Designing a small helical binder for an archaeal Toprim domain protein

How do you cover a greasy patch of protein while satisfying the charges around it? The site on this target, an archaeal Toprim domain-containing protein, combines tryptophan, leucine and valine with lysines, arginines and glutamates. Nonpolar side chains benefit from being hidden from water, but charged ones pay for burial unless they find a partner.

The target sequence is: MHSKGRANGSNDPNKRFMLAGQSIGDERRRNRELNCPILVEGKRDKIALESLGFTGTIEVLNRGWNIERVVTLLFEVYGTRNKIDGGAVISVLMDWDRTGGRLQRRIVDLFESFDMKVSQETRTVLMKALKPETRVVESLKGLGYALLPYIEDYDSEI

The starting design, a 66-residue minibinder, is: MSLTPEERERNARMARFILENTPEDLAQMLRDFENSPDYDPDDLDDVLDFILRVAEARAKKVAELL

The predicted pose of the binder on its target:
């Protein structure tokens, strides 16, 4: 008997992994082709993205430094807008658990106080599509077998 | 991922160069990383790369003002 269950097509694992993989593929393309860095919390998150084929810059927040200092230095490195297309200068991908959500908001607010245009698009898709499997970026490495076909299909076309 | 002994020695030489030739705030960031209780020498190459990219960005900004 199903009570007030999740009655949406996003519970189909293939569709959820397709949506997640397409969003990751688009982020991977921007990371490579637009030189748009993606900011993650730690080195294990960076390793997870590298395992999904990211080849551009992946910035790591947590190396024992003050967050406000790191944000200021990233402003110095990247400025406010992507130099190629005038779009988001950095993508922010913290975990999508409660602690990660608070961190995401804090970092995005700090970036925006410098008038930096940031992207949260991939994180939003991953939170909706992959919450049943994981709430952390690091775990994406273990999902590569399911995600990579969709990532490669998307990022090989555009 | 573990670094080879050669890679660790190269990182140590680069770290020493940064400490001697980089503005004090960046040198202090390197010292703070190396003195962290969670220090992992396998992370050193990523930290050095970040510091050098900041230094490069600052140098380009100065060049634009000239």
């Amino acid at each position: 008997m199903h009570s007030k269950g999740r009655a949406n097509g996003s519970n189909d694992p293939n569709k959820r992994f397709m949506l997640a993989g397409q969003s990751i593929g688009d982020e991977r393309r921007r990371n490579r082709e637009l030189n748009c860095p993606i900011l993650v919390e730690g080195k294990r998150d960076k390793i997870a993205l590298e395992s999904l084929g990211f080849t551009g810059t992946i910035e790591v927040l947590n190396r024992g430094w003050n967050i406000e200092r790191v944000v200021t230095l990233l402003f110095e490195v990247y400025g406010t807008r992507n130099k190629i297309d005038g779009g988001a200068v950095i993508s922010v991908l913290m975990d999508w658990d409660r602690t990660g959500g608070r961190l995401q908001r804090r970092i995005v607010d700090l970036f925006e106080s410098f008038d930096m245009k940031v992207s949260q698009e991939t994180r939003t898709v991953l939170m909706k599509a992959l919450k049943p499997e994981t709430r952390v970026v690091e775990s994406l490495k273990g999902l590569g077998y399911a995600l990579l076909p969709y990532i490669e299909d998307y990022d090989s076309e555009i | 991922m573990s670094l080879t002994p050669e890679e660790r020695e190269r990182n140590a030489r680069m770290a020493r160069f940064i400490l001697e030739n980089t503005p004090e705030d960046l040198a202090q960031m390197l010292r703070d990383f190396e003195n962290s209780p969670d220090y992992d020498p396998d992370d050193l190459d990523d930290v050095l790369d970040f510091i050098l990219r900041v230094a490069e960005a600052r140098a380009k900004k100065v060049a634009e003002l000239l």

All structures and binding effects here are computed, not measured.

At the start, the binder's first helix lays Met29 and Phe33 against target Trp65. Its second helix supplies the nonpolar Val47, Phe50, Val54 and Ala57, along with aspartates and arginines that pair with target charges. Each round mutates the best design so far, which we call the template.

What does Arg53→Tyr do to affinity for the target? It sharply reduces predicted affinity. In the binder's second helix, Arg53 forms a salt bridge with target Glu59 and a hydrogen bond with target Tyr78. Tyrosine can donate a hydrogen bond but has no positive charge to offer the glutamate, a likely reason for the drop. The variant cannot be placed reliably on the target, so its own contacts are unknown.

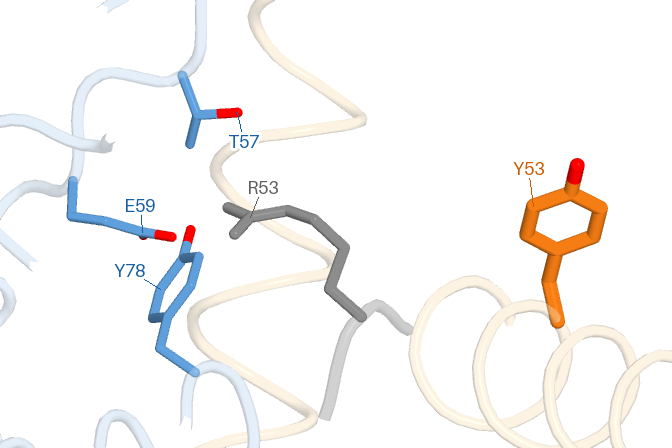
Arg53→Tyr is overlaid on the template's pose, with the old side chain in gray, the new one in orange, and target Thr57, Glu59 and Tyr78 in blue. Throughout, dashed lines are the polar contacts of just the one model drawn; a bond that most other predictions lack is treated as absent in the text.

Will Arg58→Pro let the binder engage the target more strongly? No, it is predicted to bind less strongly. Arg58, further along the second helix, pairs with target Glu76, while proline finds no lasting partner. Proline also lacks the backbone amide hydrogen that a helix relies on, so local strain may add to the cost of the lost salt bridge.

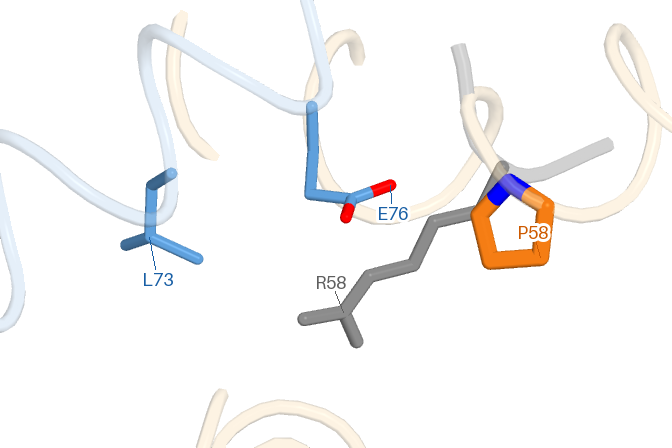
Arg58→Pro is shown with target Leu73 and Glu76.

With Ala57→Gln, does the binder become less sticky? Yes, the prediction is less sticky. Both side chains rest against target Val77, so the contacts alone do not explain it. A small methyl group may simply suit that nonpolar neighbor better than a longer, polar amide does.

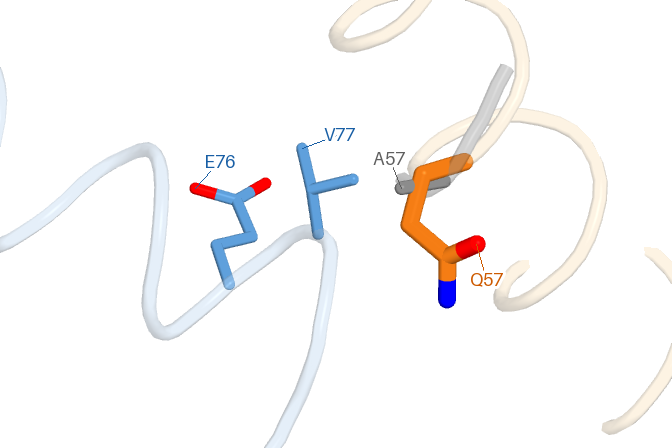
Ala57→Gln is shown with target Glu76 and Val77.

How does Val54→Glu affect affinity? Computed affinity falls steeply. Val54 sits against target Leu73 and Val77, and the variant has no dependable modelled position on the target. Burying a carboxylate among those hydrocarbons would strip away its water without compensation, which probably accounts for the loss.

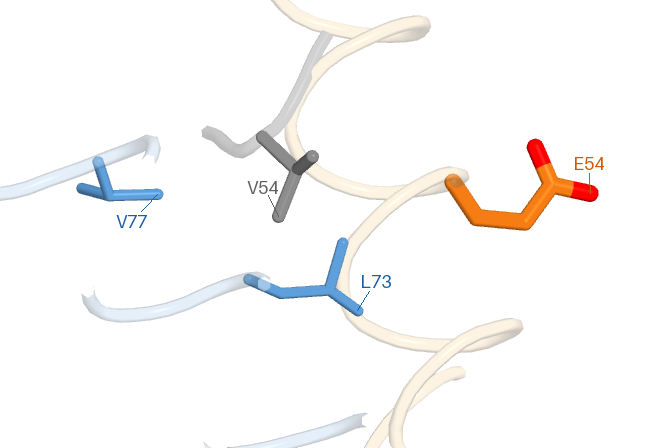
Val54→Glu is overlaid on the template's pose beside target Leu73 and Val77.

Does Asp43→Lys strengthen the binder's grip? No, the modelled grip weakens. Binder Asp43, early in the second helix, forms a salt bridge with the target's Lys43, which the new lysine only grazes. Nearby, binder Asp46 loses its bridge to target Arg63, and that arginine now lies against binder Phe50 and close to the like-charged binder Arg53. Reversing a charge seems to unsettle the surrounding network.

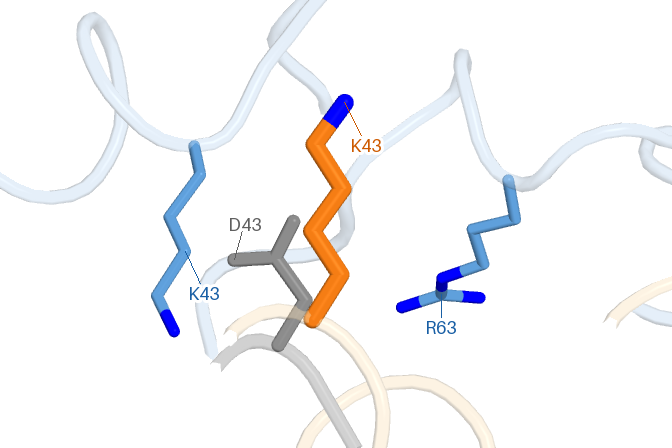
Binder Asp43→Lys is shown with target Lys43 and Arg63.

Is the binder less sticky with Met29→Val + Arg53→Pro? Yes, it is expected to be far less sticky. In the template, Met29 touches target Trp65, Arg69 and Leu73, and its backbone hydrogen bonds to Trp65. Valine has less reach, while proline removes the group that pairs with target Glu59 and may distort the second helix. No trustworthy bound arrangement emerges, and the two effects cannot be separated.

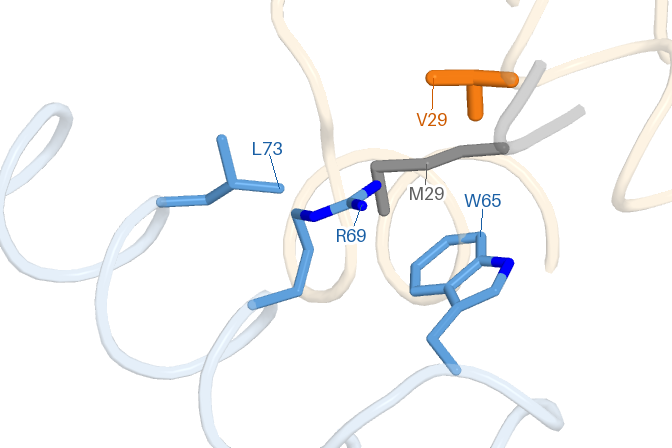
Met29→Val is overlaid on the template's pose beside target Trp65, Arg69 and Leu73.

What happens to affinity with Ala27→Arg + Asp46→Glu? Predicted affinity rises, and both mutations enter the template. Position 27, in the first helix, has no persistent target contact before or after. Glu46 keeps the aspartate's salt bridges to target Lys46 and Arg63, and binder Asp43 now also rests against Arg63. The longer acid may reach its partners more comfortably, but an indirect contribution from Arg27 cannot be excluded.

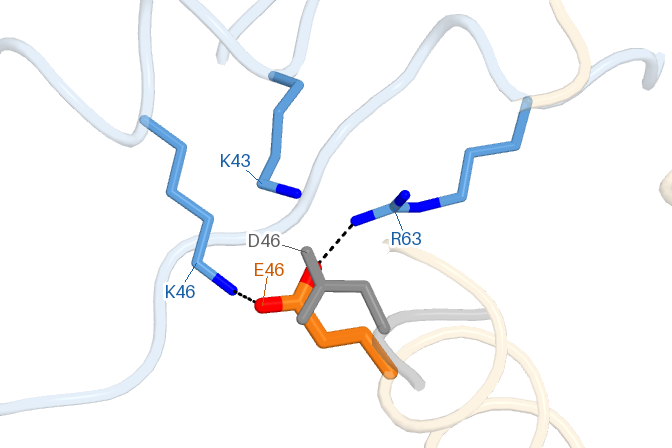
Binder Asp46→Glu is shown with target Lys43, Lys46 and Arg63.

Will Val47→Leu make the binder hold on more tightly? No, the predicted hold is much weaker. Val47 touches target Arg63 and Trp65, whereas leucine keeps only the tryptophan. Binder Met29 also loses its hydrogen bond to Trp65, Phe33 comes off that ring, and Asp43 stops resting against Arg63, although Arg58 gains packing with target Glu76. The bigger side chain appears to displace its neighbors in a tight spot.

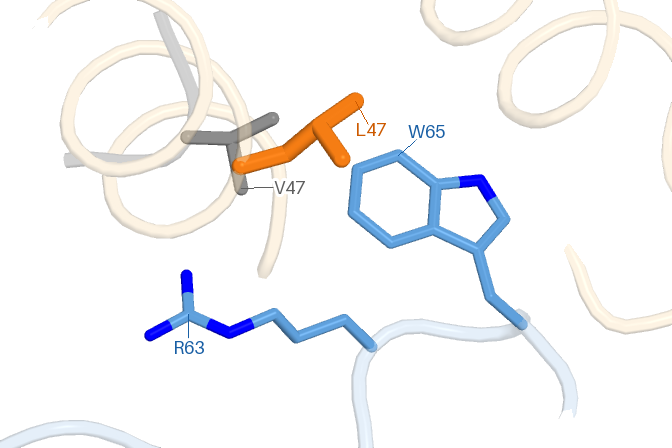
Val47→Leu is shown with target Arg63 and Trp65.

Does Asp43→Glu + Val47→Ile make the binder less sticky? Yes, modelled stickiness drops. Binder Glu43 touches target Lys43 but lacks the aspartate's salt bridges to Lys43 and Arg63. Isoleucine preserves valine's contacts, yet binder Phe33 again parts from target Trp65. The lost charge pairing, the extra bulk at position 47, or both could be responsible.

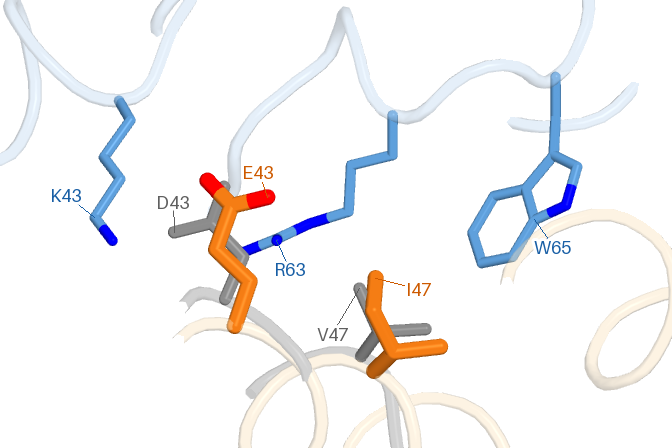
Binder Asp43→Glu + Val47→Ile is shown with target Lys43, Arg63 and Trp65.

What does Phe33→Tyr do to affinity? It raises computed affinity, so Tyr33 joins the template. Either ring lies against target Arg63 and Trp65, and the differences appear nearby. Binder loop residue Asp38 now touches Arg63 and hydrogen bonds to the backbone of target Gly64, while binder Asp43 shifts its packing from target Arg63 to Lys43. The hydroxyl may suit this polar edge and help the loop settle, though it shows no hydrogen bond of its own to the target.

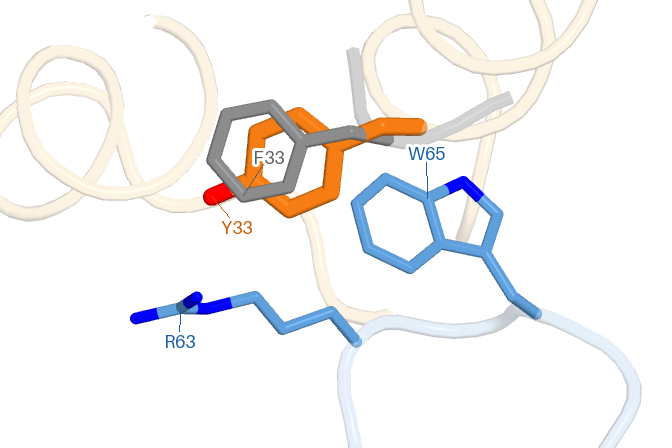
Phe33→Tyr is shown with target Arg63 and Trp65.

Can Leu26→Met + Asp40→Tyr make the binder engage more strongly? No, engagement is predicted to weaken. Neither position 26 in the first helix nor position 40 in the loop keeps a steady contact with the target in either design. Binder Asp38 even gains a contact with target Asn62, so the contacts leave this decline unexplained.

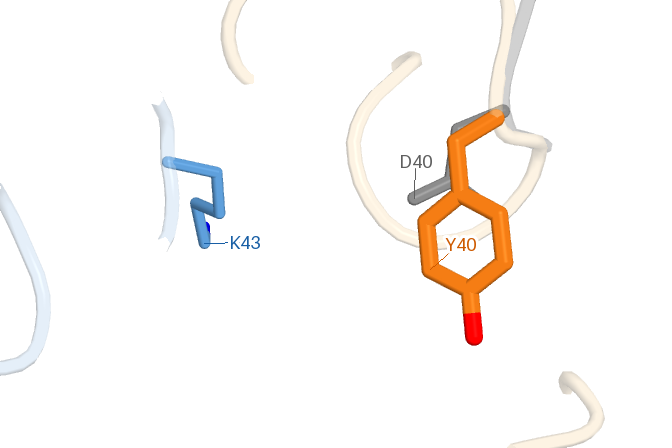
Asp40→Tyr is shown with target Lys43.

With Tyr33→Leu, does the binder lose stickiness? Yes, the predicted loss is large. Leucine touches target Gly64 and Trp65 but gives up Arg63. Binder Asp38 loses its hold on Arg63 and Gly64, and binder Asp43 loses its salt bridge to Arg63. A flat ring seems to help position that arginine for other partners in a way that leucine cannot.

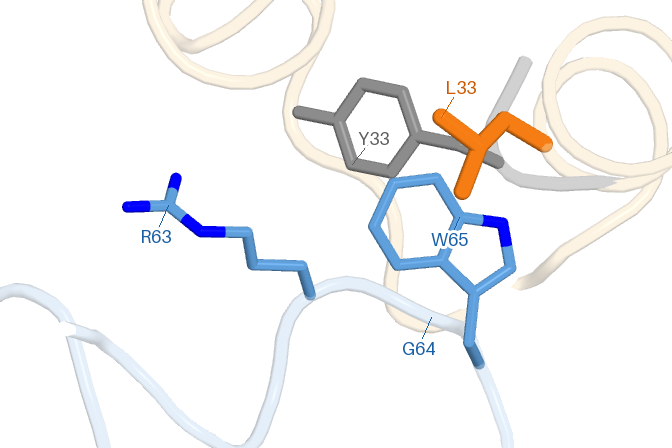
Tyr33→Leu is shown with target Arg63, Gly64 and Trp65.

How does affinity respond to Glu46→His? It goes down in the prediction. Histidine still touches target Lys46, but the glutamate's salt bridges to Lys46 and Arg63 are gone. Being mostly neutral at ordinary pH, histidine is probably a poorer partner for these positive groups.

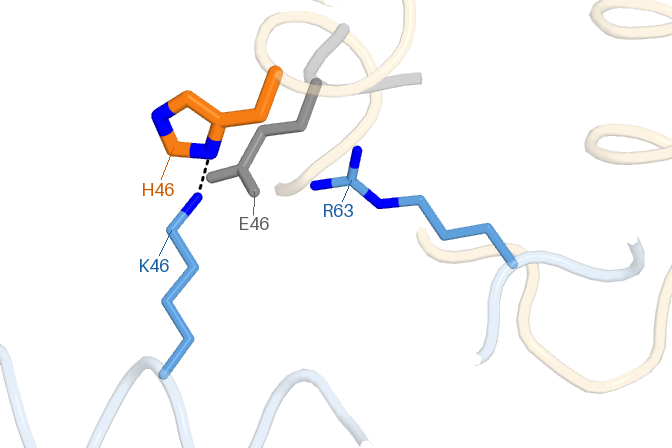
Binder Glu46→His is shown with target Lys46 and Arg63.

Will Met29→Phe give a stronger interaction? No, the computed interaction is weaker. Phenylalanine retains the backbone hydrogen bond and the contacts with target Trp65, Arg69 and Leu73, but Ile51 in the binder's second helix loses touch with Trp65. A rigid ring may share this space less easily than flexible methionine.

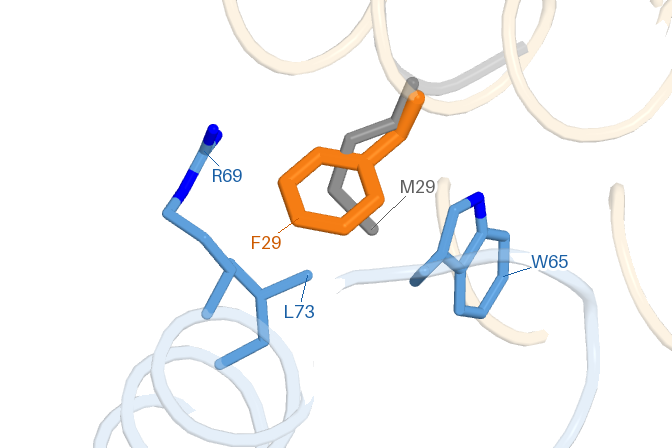
Met29→Phe is shown with target Trp65, Arg69 and Leu73.

Is the Phe50→Gly variant less sticky? Yes, it is modelled as much less sticky. Phe50 spans target Trp65, Leu73 and Leu74, the heart of the greasy patch, and glycine has no side chain to reach them. The mutation probably leaves a cavity and may loosen the second helix too. A new contact between binder Asp38 and target Asn62 does not make up for it.

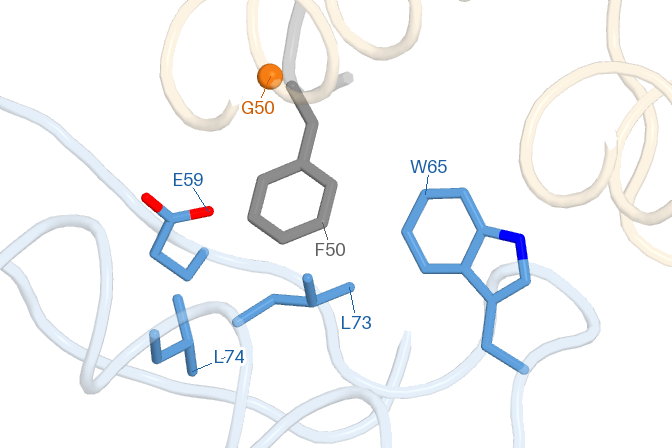
Phe50→Gly is shown with target Glu59, Trp65, Leu73 and Leu74.

What effect does Asp45→Ala have on affinity? Predicted affinity increases, and Ala45 is carried forward. Neither residue makes a sustained target contact. Elsewhere, binder Asp38 picks up target Asn62 and binder Val54 lets go of target Val77, which offers no clear explanation. Alanine favors helices more than aspartate does, so it may steady the second helix.

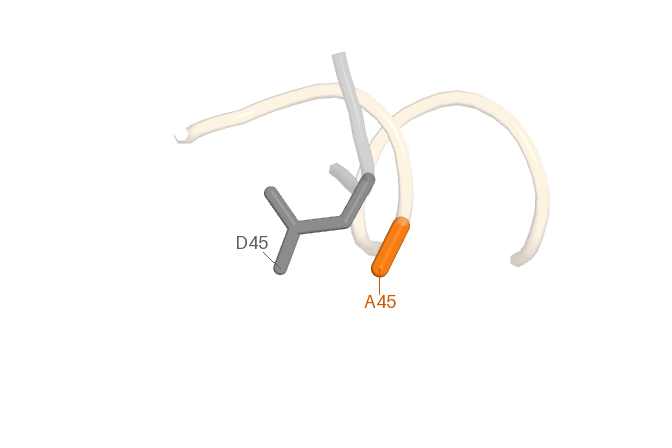
Asp45→Ala is shown with no target residue near enough to draw.

Does Met29→Tyr help the binder engage more strongly? No, predicted binding is far weaker. Tyrosine keeps methionine's interactions with target Trp65 and Leu73 and also presses against Arg69. That target arginine loses its salt bridge to binder Asp25, although it is no longer close to the like-charged binder Arg58, and binder Val54 regains target Val77. As with phenylalanine, a ring here seems to disturb neighboring interactions while keeping its own.

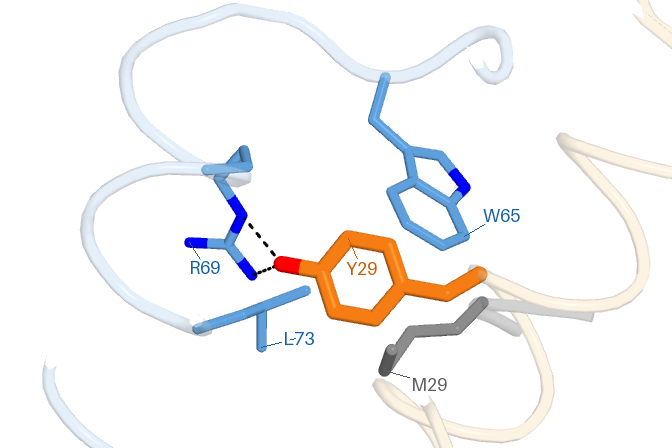
Met29→Tyr is shown with target Trp65, Arg69 and Leu73.

Does stickiness fall with Tyr33→Phe? Yes, computed stickiness falls a long way. In this template Tyr33 leans on target Arg63, whereas phenylalanine only brushes Arg63 and Trp65, and binder Asp38 loses target Asn62. Removing just the hydroxyl reverses an earlier mutation, and the result supports the idea that this group helps organize the edge of the interface.

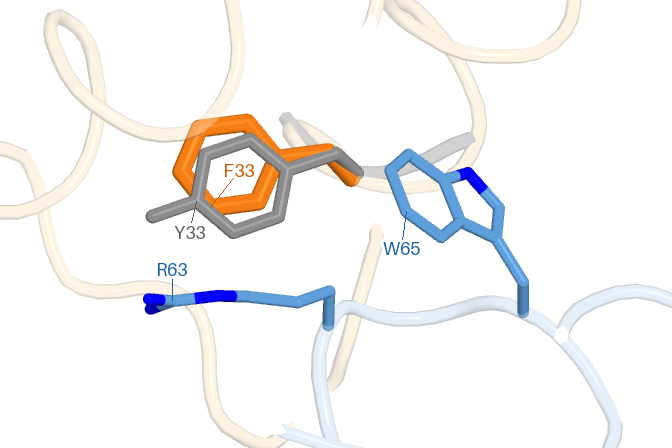
Tyr33→Phe is shown with target Arg63 and Trp65.

What does Asp32→Glu do to affinity? It leaves predicted affinity about the same, and the template keeps Asp32. This first-helix aspartate skims target Gly64 and Trp65, while the longer glutamate settles against Trp65. The added packing may be too peripheral to matter.

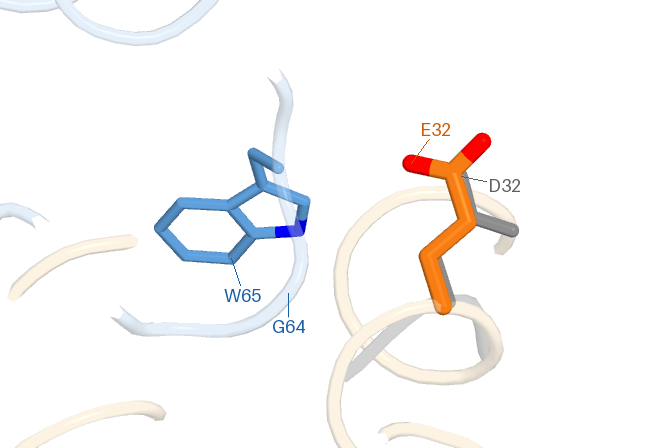
Asp32→Glu is shown with target Gly64 and Trp65.

The best design overall carries Ala27→Arg + Phe33→Tyr + Asp45→Ala + Asp46→Glu. It is predicted to bind far better than the starting design, and its interface is modelled with confidence.

Its sequence is: MSLTPEERERNARMARFILENTPEDLRQMLRDYENSPDYDPDDLAEVLDFILRVAEARAKKVAELL

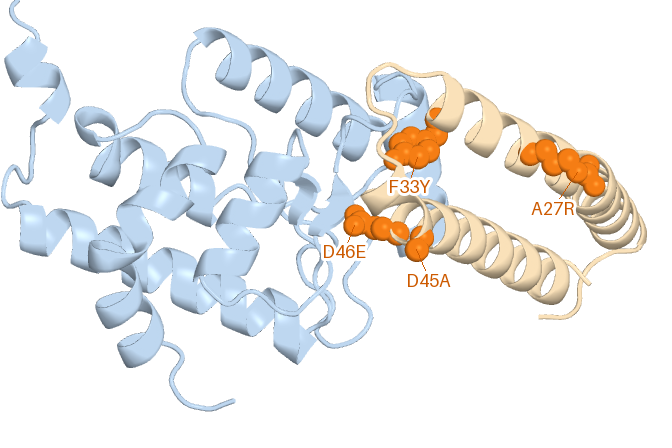
The final complex shows the target in pale blue and the binder in pale orange, with side chains that differ from the start as orange spheres.

For this target, the predictions favor a closely fitted nonpolar center over its Trp65, Leu73 and Leu74. The binder provides that with a large ring at Phe50, a flexible chain at Met29, compact valines at 47 and 54, and support from Ile51. At the edge, tyrosine is preferred to phenylalanine or leucine at binder position 33, where it meets target Arg63 while binder Asp38 engages the target loop from Asn62 to Gly64.

Around that center, the predictions favor complementary charges. Binder Asp40 and Asp43 pair with target Lys43, binder Glu46 with target Lys46 and Arg63, and binder Asp25 with target Arg69. The binder's Arg53 and Arg58 answer target Glu59 and Glu76, and alanine is the preferred residue of those tried at binder positions 45 and 57. The changes to avoid in the binder, as modelled, are rings at 29, extra bulk at 47, an emptied position 50, an acid at 54, proline in the second helix, and the removal or reversal of charges that have a partner on the target.